# Mutating a nanobody against a DUF2524 protein

The target is a DUF2524 domain-containing protein from Bacillaceae.

Target sequence: MATRQSVENCLQQCEEVLRIASDEYTQGAKQEHYNDESYIEAQGLLQTAANEIETLVASGNLQQREQLKLMRNQIQQMQHNMIVLNR

Starting nanobody, numbered sequentially along the chain: QVQLVESGGGSVQAGGSLRLSCAASGRNLRLYNLAWFRQAPGKERENVAVILGLSGIAYYAESVKGRFTISRDNAKNTVYLQMNSLKPEDTAVYYCAAGLGDPGSYREPERYDYWGQGTQVTVSS

The predicted pose of the binder on its target:
Amino acid sequence: MATRQSVENCLQQCEEVLRIASDEYTQGAKQEHYNDESYIEAQGLLQTAANEIETLVASGNLQQREQLKLMRNQIQQMQHNMIVLNR
Amino acid sequence: QVQLVESGGGSVQAGGSLRLSCAASGRNLRLYNLAWFRQAPGKERENVAVILGLSGIAYYAESVKGRFTISRDNAKNTVYLQMNSLKPEDTAVYYCAAGLGDPGSYREPERYDYWGQGTQVTVSS
């Protein structure tokens, strides 16, 4: 089973990842300060978050799994947005 | 430019301890997966330990479990490997690595984008 601390750490850091990705997505949509490296880095962070969520969901209790699944939806939506924008 | 620099290697007798450090510069690696690998002469590079960037969960190779501890200090942008109860078979060049990304094994070298130059650890009997 995942520890409560590991799940809390993951969820907190996923919020940070979403903030980073949202900033890169916004800059990409404006085409003002396009930075291919930082955009790709943000996509990598989202994928890392998705991977860690899947690991923790597999071993979490019911409450932990529900929190992680909600975060997974947000991560997946941002991944989609960044893929469509980057075409 | 991202650079990883290992330190703390050296020679020690069996049963001894060493602490390796890896300082990162050029990028904040706070959210990255960080790992230690090692390569003994004539062998392929193998994963020793990984600490995940978001959850902080650590994984260890079976051969070092209970003896080695990976940790990170995000304020110093540094990852550590505490090595206790060292054995001659721990002799190798140790590399730190940092990466993001795909599912699959965090133990695979191709999952890591940045690598240090390595530090020699020699354990004599």
């Amino acid at each position: 089973m995942a520890t409560r601390q590991s799940v809390e750490n993951c969820l907190q850091q996923c919020e940070e990842v979403l903030r980073i990705a949202s900033d890169e997505y916004t800059q990409g949509a404006k085409q003002e300060h396009y930075n291919d490296e930082s955009y790709i880095e943000a996509q990598g962070l989202l994928q890392t978050a998705a991977n860690e969520i899947e690991t923790l969901v597999a071993s979490g209790n019911l409450q932990q799994r529900e929190q992680l699944k909600l975060m997974r939806n947000q991560i997946q939506q941002m991944q989609h947005n960044m893929i469509v924008l980057n075409r | 430019q991202v650079q990883l620099v290992e330190s703390g290697g050296g020679s020690v007798q069996a049963g001894g301890s060493l602490r390796l450090s890896c300082a990162a510069s050029g990028r904040n690696l706070r959210l990255y997966n960080l790992a230690w690998f090692r390569q003994a002469p004539g062998k392929e590079r193998e994963n020793v330990a990984v600490i995940l960037g978001l959850s902080g969960i650590a994984y260890y190779a079976e051969s070092v479990k209970g003896r080695f501890t990976i940790s990170r200090d995000n304020a110093k942008n540094t990852v550590y490997l505490q090595m206790n109860s060292l054995k001659p078979e721990d002799t190798a060049v140790y590399y730190c690595a940092a990466g993001l990304g795909d599912p699959g094994s965090y133990r695979e070298p191709e999952r890591y984008d940045y690598w240090g130059q390595g530090t020699q650890v020699t354990v004599s009997s």

All structures and binding changes here are computed predictions, with nothing measured at the bench.

## Step 1: Tyr106Arg

Tyr106Arg in CDR3 is predicted to be neutral. The tyrosine only grazes target Glu52, and the arginine finds no lasting partner. Elsewhere, nanobody Gly53 and Gly101 lose backbone hydrogen bonds while Leu100 and Asp102 gain contacts, perhaps an even trade. The starting design remains the baseline.

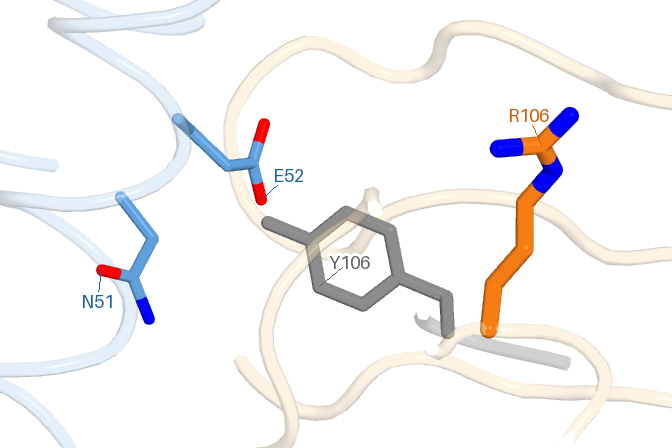
Tyr106Arg near target Asn51 and Glu52, with the old side chain gray, the new one orange and target residues blue. Only one of the repeated predictions is pictured each time, with dashes for its possible hydrogen bonds; only those that persist from model to model count as bonds in the text.

## Step 2: Asn33Thr

Introduce Asn33Thr in CDR1 and predicted binding improves, giving a new baseline. The asparagine brushes target Thr48 and Glu52, the threonine only Thr48. The contacts don't explain the gain, since nanobody Arg27 also loses its salt bridge to target Glu41, and Ser55 its backbone hydrogen bond to target Asn9.

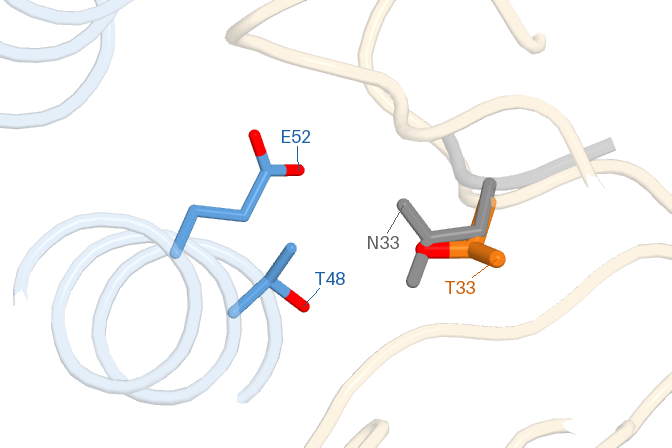
Asn33Thr with target Thr48 and Glu52.

## Step 3: Ser55Tyr

Following Ser55Tyr in CDR2, predicted binding falls sharply, and the mutation is dropped. The serine hydrogen-bonds to target Glu52 through both backbone and side chain. With tyrosine, the nanobody cannot be placed reliably. A bulky ring probably cannot fit where that small hydroxyl reaches the glutamate.

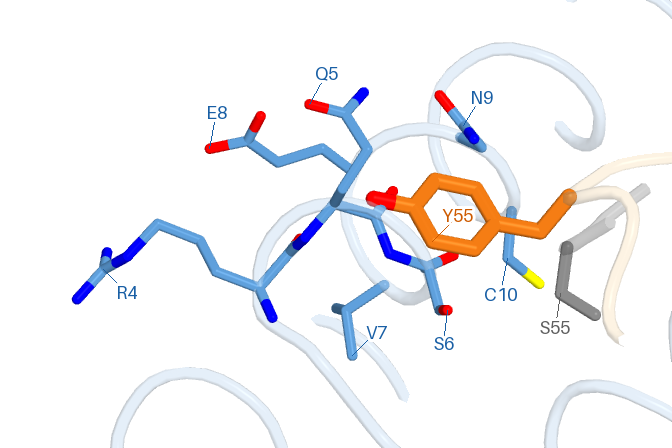
Ser55Tyr laid onto the earlier pose, near target Ser6, Asn9 and Cys10.

## Step 4: Gly56Arg, Ala58Thr, Gly104Lys and Ser105Tyr

With Gly56Arg and Ala58Thr in CDR2 and Gly104Lys and Ser105Tyr in CDR3, the nanobody is expected to bind better, so all four enter the baseline.

Only Arg56 gains a contact, lying against target Asn9, while position 58 gives up a faint touch on target Met1. The two interactions lost in step 2 return, although nanobody Gly101 loses its backbone hydrogen bond to target Asn51. No single mutation can take the credit.

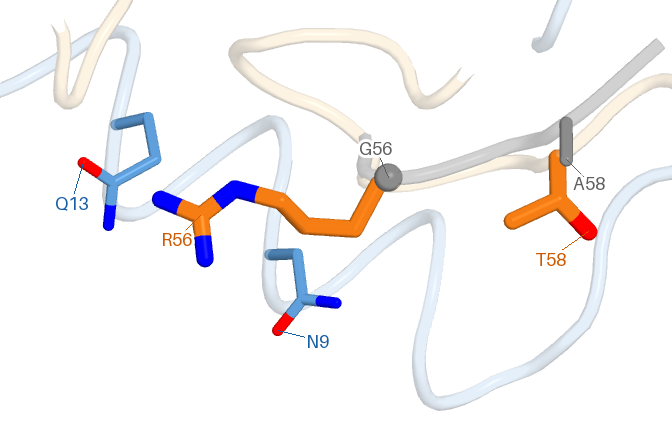
Gly56Arg and Ala58Thr with target Asn9 and Gln13.

## Step 5: Leu52Tyr and Leu100Ile

Leu52Tyr in CDR2 with Leu100Ile in CDR3 likely binds more loosely in the model, so both leucines stay. Tyr52 rests on target Glu52, as the leucine does. Position 100 shifts from target Gly44 and Leu45 to Glu41 and Gly44, and nanobody Leu54 picks up target Val17. Losing the hydrophobic contact with Leu45 may be the cost, but the tyrosine could also contribute.

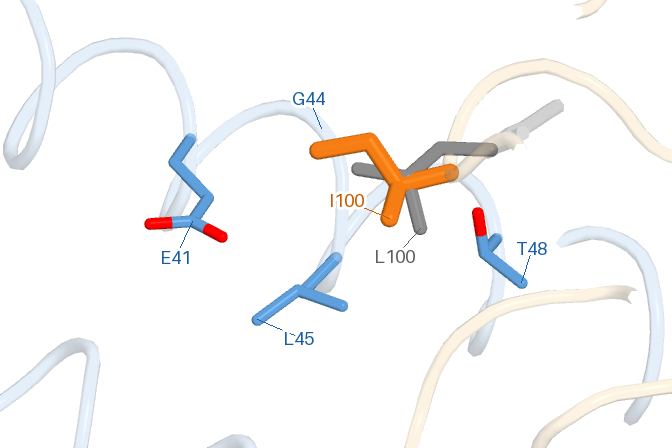
Leu100Ile with target Glu41, Gly44, Leu45 and Thr48.

## Step 6: Glu110Ser

Glu110Ser in CDR3 leaves predicted affinity about level. Neither side chain holds on to the target, which plausibly explains why removing the charge matters so little. The baseline keeps its glutamate.

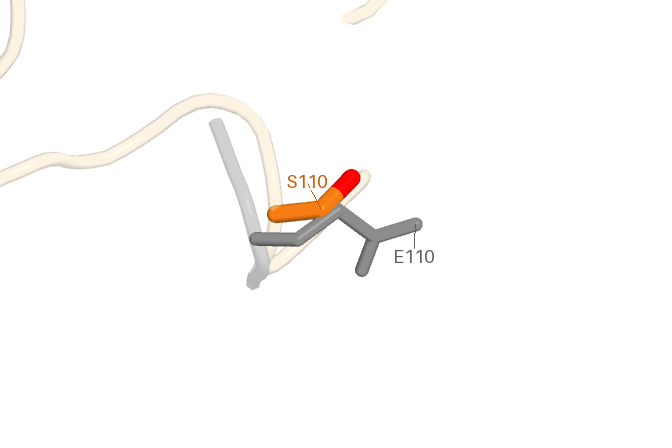
Glu110Ser, with no target residue close enough to draw.

## Step 7: Tyr106Arg and Arg111Gln

Tyr106Arg with Arg111Gln, both in CDR3, appears to boost predicted binding, and the pair joins the baseline. Neither position contacts the target consistently before or after, so any effect is presumably indirect. Tyr106Arg alone is neutral in step 1, but that is a different background, and we cannot assign the gain to Gln111.

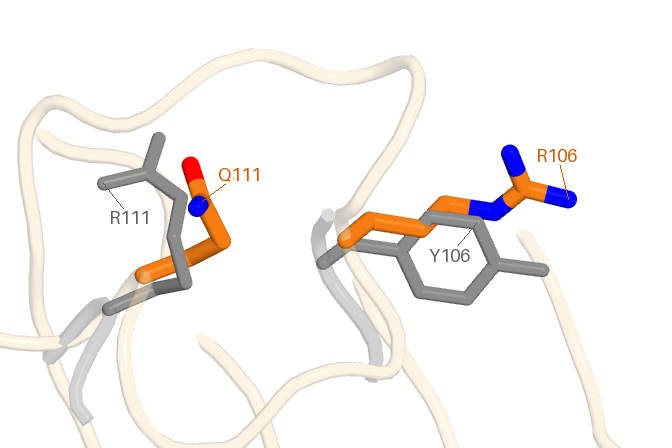
Tyr106Arg and Arg111Gln, with no target residue close enough to draw.

## Step 8: Leu31Glu

Put Leu31Glu into CDR1 and you get a steep decline in predicted binding, with no trustworthy model of the complex. The leucine, which stays, nestles against target Gln13 and Leu45. A carboxylate probably pays heavily for burial in that partly hydrophobic spot, and nearby target Glu16 may repel it.

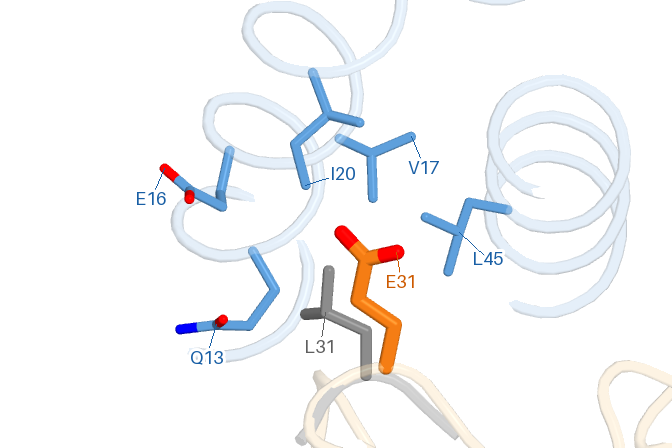
Leu31Glu laid onto the earlier pose, among target Gln13, Glu16, Val17, Ile20 and Leu45.

## Step 9: Ser55Gln and Gly101Tyr

After Ser55Gln in CDR2 and Gly101Tyr in CDR3, predicted binding is greatly reduced and the orientation becomes uncertain. Neither is kept. Nanobody Ser55 fits against target Ser6 and hydrogen-bonds to Asn9 and Glu52, while Gly101 skims target Thr48 and Asn51. Both replacements add bulk. Crowding at position 55 would agree with step 3, though either could be responsible.

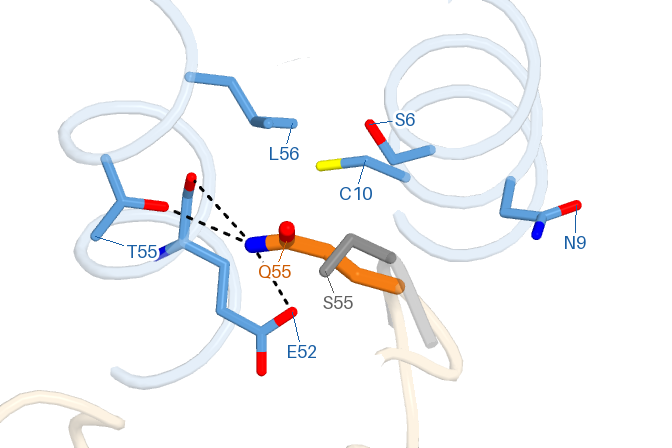
Ser55Gln with target Ser6, Asn9, Cys10 and Glu52.

## Step 10: Leu54Ser

As for Leu54Ser in CDR2, the nanobody is predicted to bind far worse, with no convincing placement, so the leucine stays. It lies across target Cys10, Gln13, Cys14, Ala49 and Glu52, bridging two helical stretches, and its backbone hydrogen-bonds to Glu52. Serine could in principle keep that bond, so the likelier loss is the nonpolar bulk filling this patch.

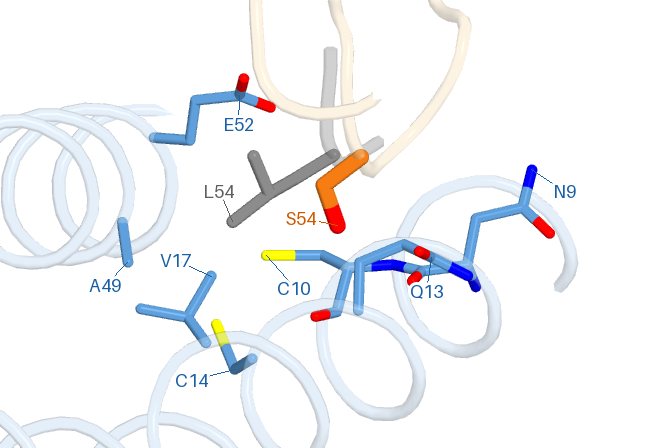
Leu54Ser laid onto the earlier pose, facing target Cys10, Gln13, Cys14, Ala49 and Glu52.

## Step 11: Leu52Gln

Leu52Gln in CDR2 likely loosens binding in the model and is set aside. Both side chains lean on target Glu52, so no lost contact accounts for the decline. Leucine's compact, nonpolar shape may suit the glutamate's aliphatic stem better, which would also fit the tyrosine result in step 5.

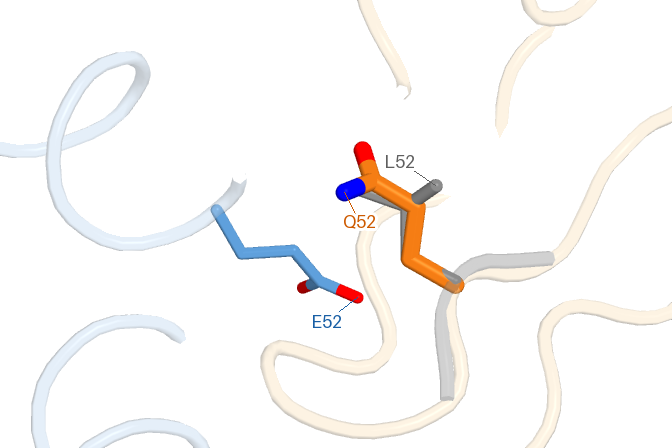
Nanobody Leu52Gln beside target Glu52.

## Step 12: Tyr59Thr and Asp102Thr

Tyr59Thr in CDR2 with Asp102Thr in CDR3 brings a loss in predicted affinity, and the baseline stands. Position 59 loses a glancing contact with target Thr55, and position 102 goes from sitting against target Asn51 to hardly reaching it. Thinner contact at either site could explain the result.

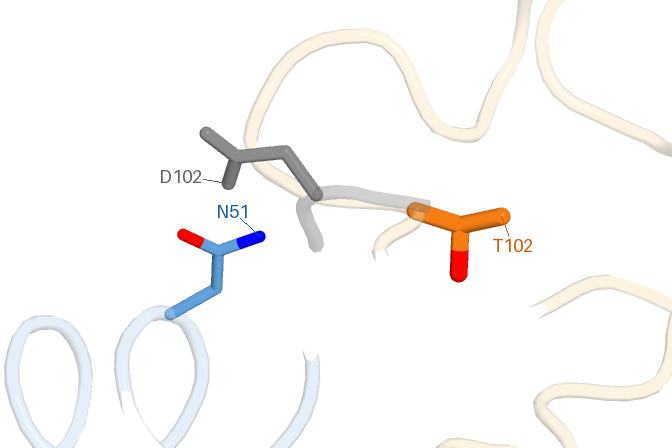
Asp102Thr beside target Asn51.

## Step 13: Leu34Met

Leu34Met in CDR1 appears neutral for predicted binding and is not carried forward. Neither residue engages the target. This position usually points into the nanobody's core, where one hydrophobic side chain can often replace another.

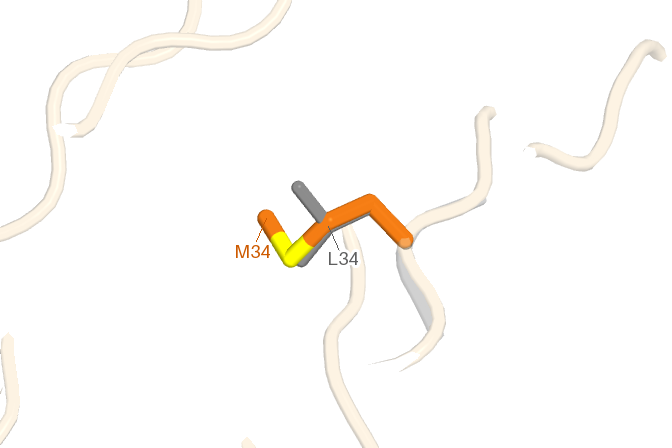
Leu34Met, with no target residue close enough to draw.

## Step 14: Gly53Asn and Pro103Thr

Combine Gly53Asn in CDR2 with Pro103Thr in CDR3 and predicted binding drops steeply, leaving no dependable docking geometry. Both are discarded. Gly53 makes a backbone hydrogen bond to target Glu52, and Pro103 rests on target Asn51 and Glu52. Glycine permits close approach and proline stiffens a loop, so losing either might disturb the fit around the glutamate.

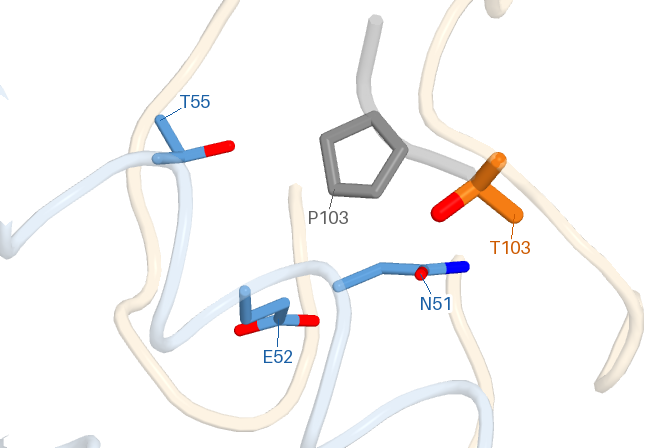
Pro103Thr with target Asn51, Glu52 and Thr55.

## Step 15: Leu54Pro

Following Leu54Pro in CDR2, expected binding is much weaker and the binding mode is unresolved, so the baseline is unchanged. Proline lacks leucine's reach toward target Cys10, Cys14 and Ala49, and has no backbone NH to offer Glu52. Together with the serine result, this suggests that the site needs a sizeable hydrophobic side chain.

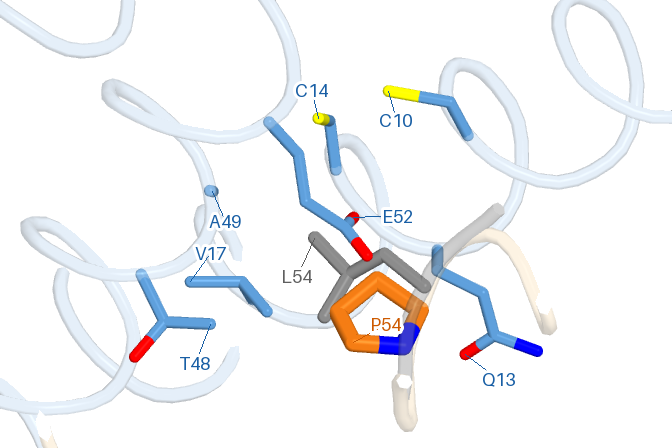
Leu54Pro facing target Cys10, Gln13, Cys14, Ala49 and Glu52.

## Step 16: Leu52Phe, Gly53Ser, Ser55Thr and Leu100Gly

With Leu52Phe, Gly53Ser and Ser55Thr in CDR2 and Leu100Gly in CDR3, the nanobody ends up binding far worse in the prediction, and none is kept. No credible complex emerges. All three CDR2 residues contact target Glu52 in the baseline, and each grows larger. Glycine also removes the side chain covering target Gly44, Leu45 and Thr48. Crowding, lost packing or both could be at work.

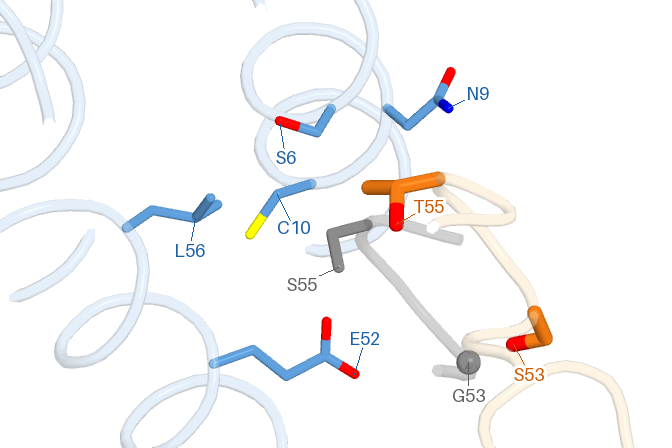
Ser55Thr and Gly53Ser laid onto the earlier pose, near target Ser6, Asn9, Cys10 and Glu52.

## Step 17: Leu52Arg and Leu100Phe

Leu52Arg in CDR2 with Leu100Phe in CDR3 likely binds much more loosely, the model settling on no clear arrangement. Both leucines stay. Arginine might look a natural partner for target Glu52, but it is longer and more polar than the leucine packed there. Phenylalanine may fit poorly against target Gly44, Leu45 and Thr48. Their effects cannot be separated.

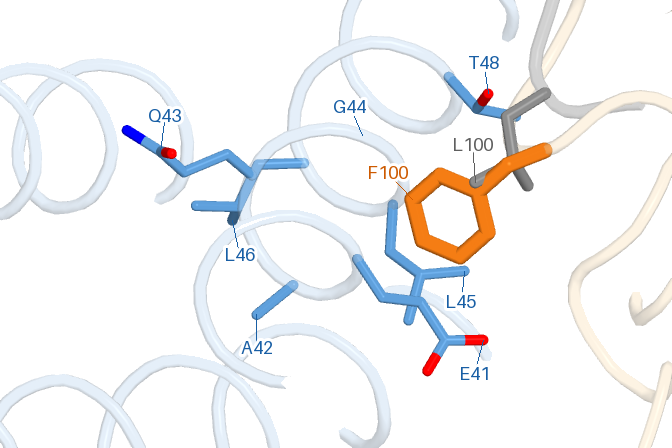
Leu100Phe laid onto the earlier pose, near target Glu41, Gly44, Leu45 and Thr48.

## Step 18: Leu54Ala and Gly101Pro

Leu54Ala in CDR2 with Gly101Pro in CDR3 gives a large loss in predicted affinity and no well-defined complex, so neither is retained. Alanine is nonpolar but probably too short to fill the patch around target Cys14 and Ala49, consistent with the other mutations at position 54. Proline may also distort the loop where Gly101 passes target Thr48 and Asn51.

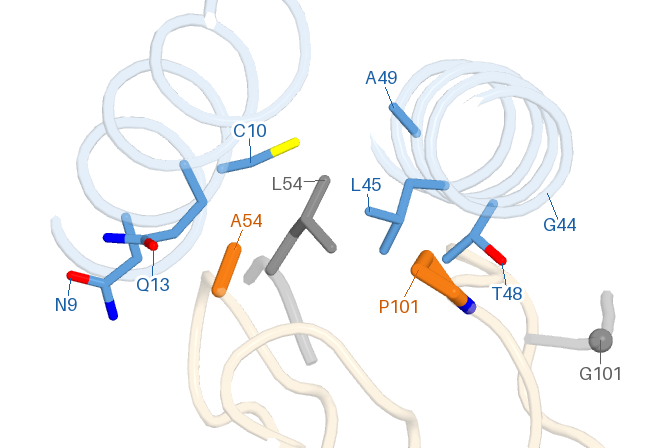
Leu54Ala and Gly101Pro laid onto the earlier pose, near target Cys10, Gln13, Thr48 and Ala49.

## The final design and what the target wants

The best design comes from step 7 and carries Asn33Thr, Gly56Arg, Ala58Thr, Gly104Lys, Ser105Tyr, Tyr106Arg and Arg111Gln. It is predicted to bind far better than the start, with a confidently modelled interface.

Final sequence: QVQLVESGGGSVQAGGSLRLSCAASGRNLRLYTLAWFRQAPGKERENVAVILGLSRITYYAESVKGRFTISRDNAKNTVYLQMNSLKPEDTAVYYCAAGLGDPKYRREPEQYDYWGQGTQVTVSS

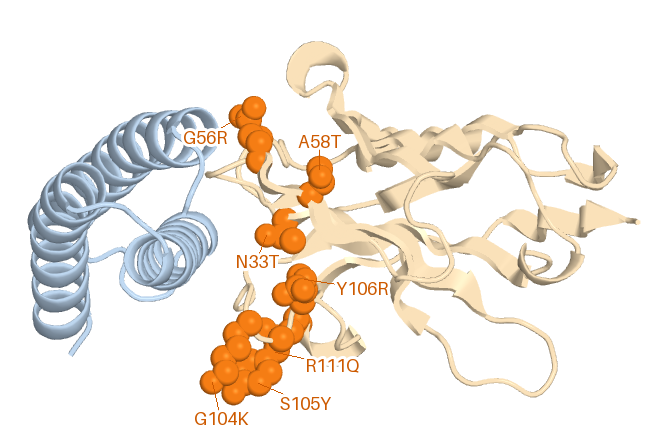
The whole final complex, target pale blue and nanobody pale orange, with side chains that differ from the start as orange spheres.

None of the seven mutated residues makes a steady target contact in the final model, so the gains seem to come from around an interface that is largely present at the start.

The predictions favor leucines at four nanobody positions: 54 on the target's Cys10, Cys14 and Ala49 patch, 31 on Gln13 and Leu45, 52 on Glu52, and 100 on Gly44, Leu45 and Thr48. They also favor a small Ser55 and probably Gly53, both hydrogen-bonding to target Glu52, with Asp102 and Pro103 against target Asn51. The evidence for positions 53 and 100 to 103 comes only from combined mutations.

In CDR1, Arg27 forms salt bridges with target Glu37 and Glu41, Arg30 pairs with target Glu16, and Tyr32 hydrogen-bonds to target Glu41. These suit the acidic surface, although no step tests them.

The predictions argue against shrinking nanobody Leu54, putting an acid at 31, making 52 polar or adding bulk at 55. They favor keeping that contact core intact and varying the loop positions around it.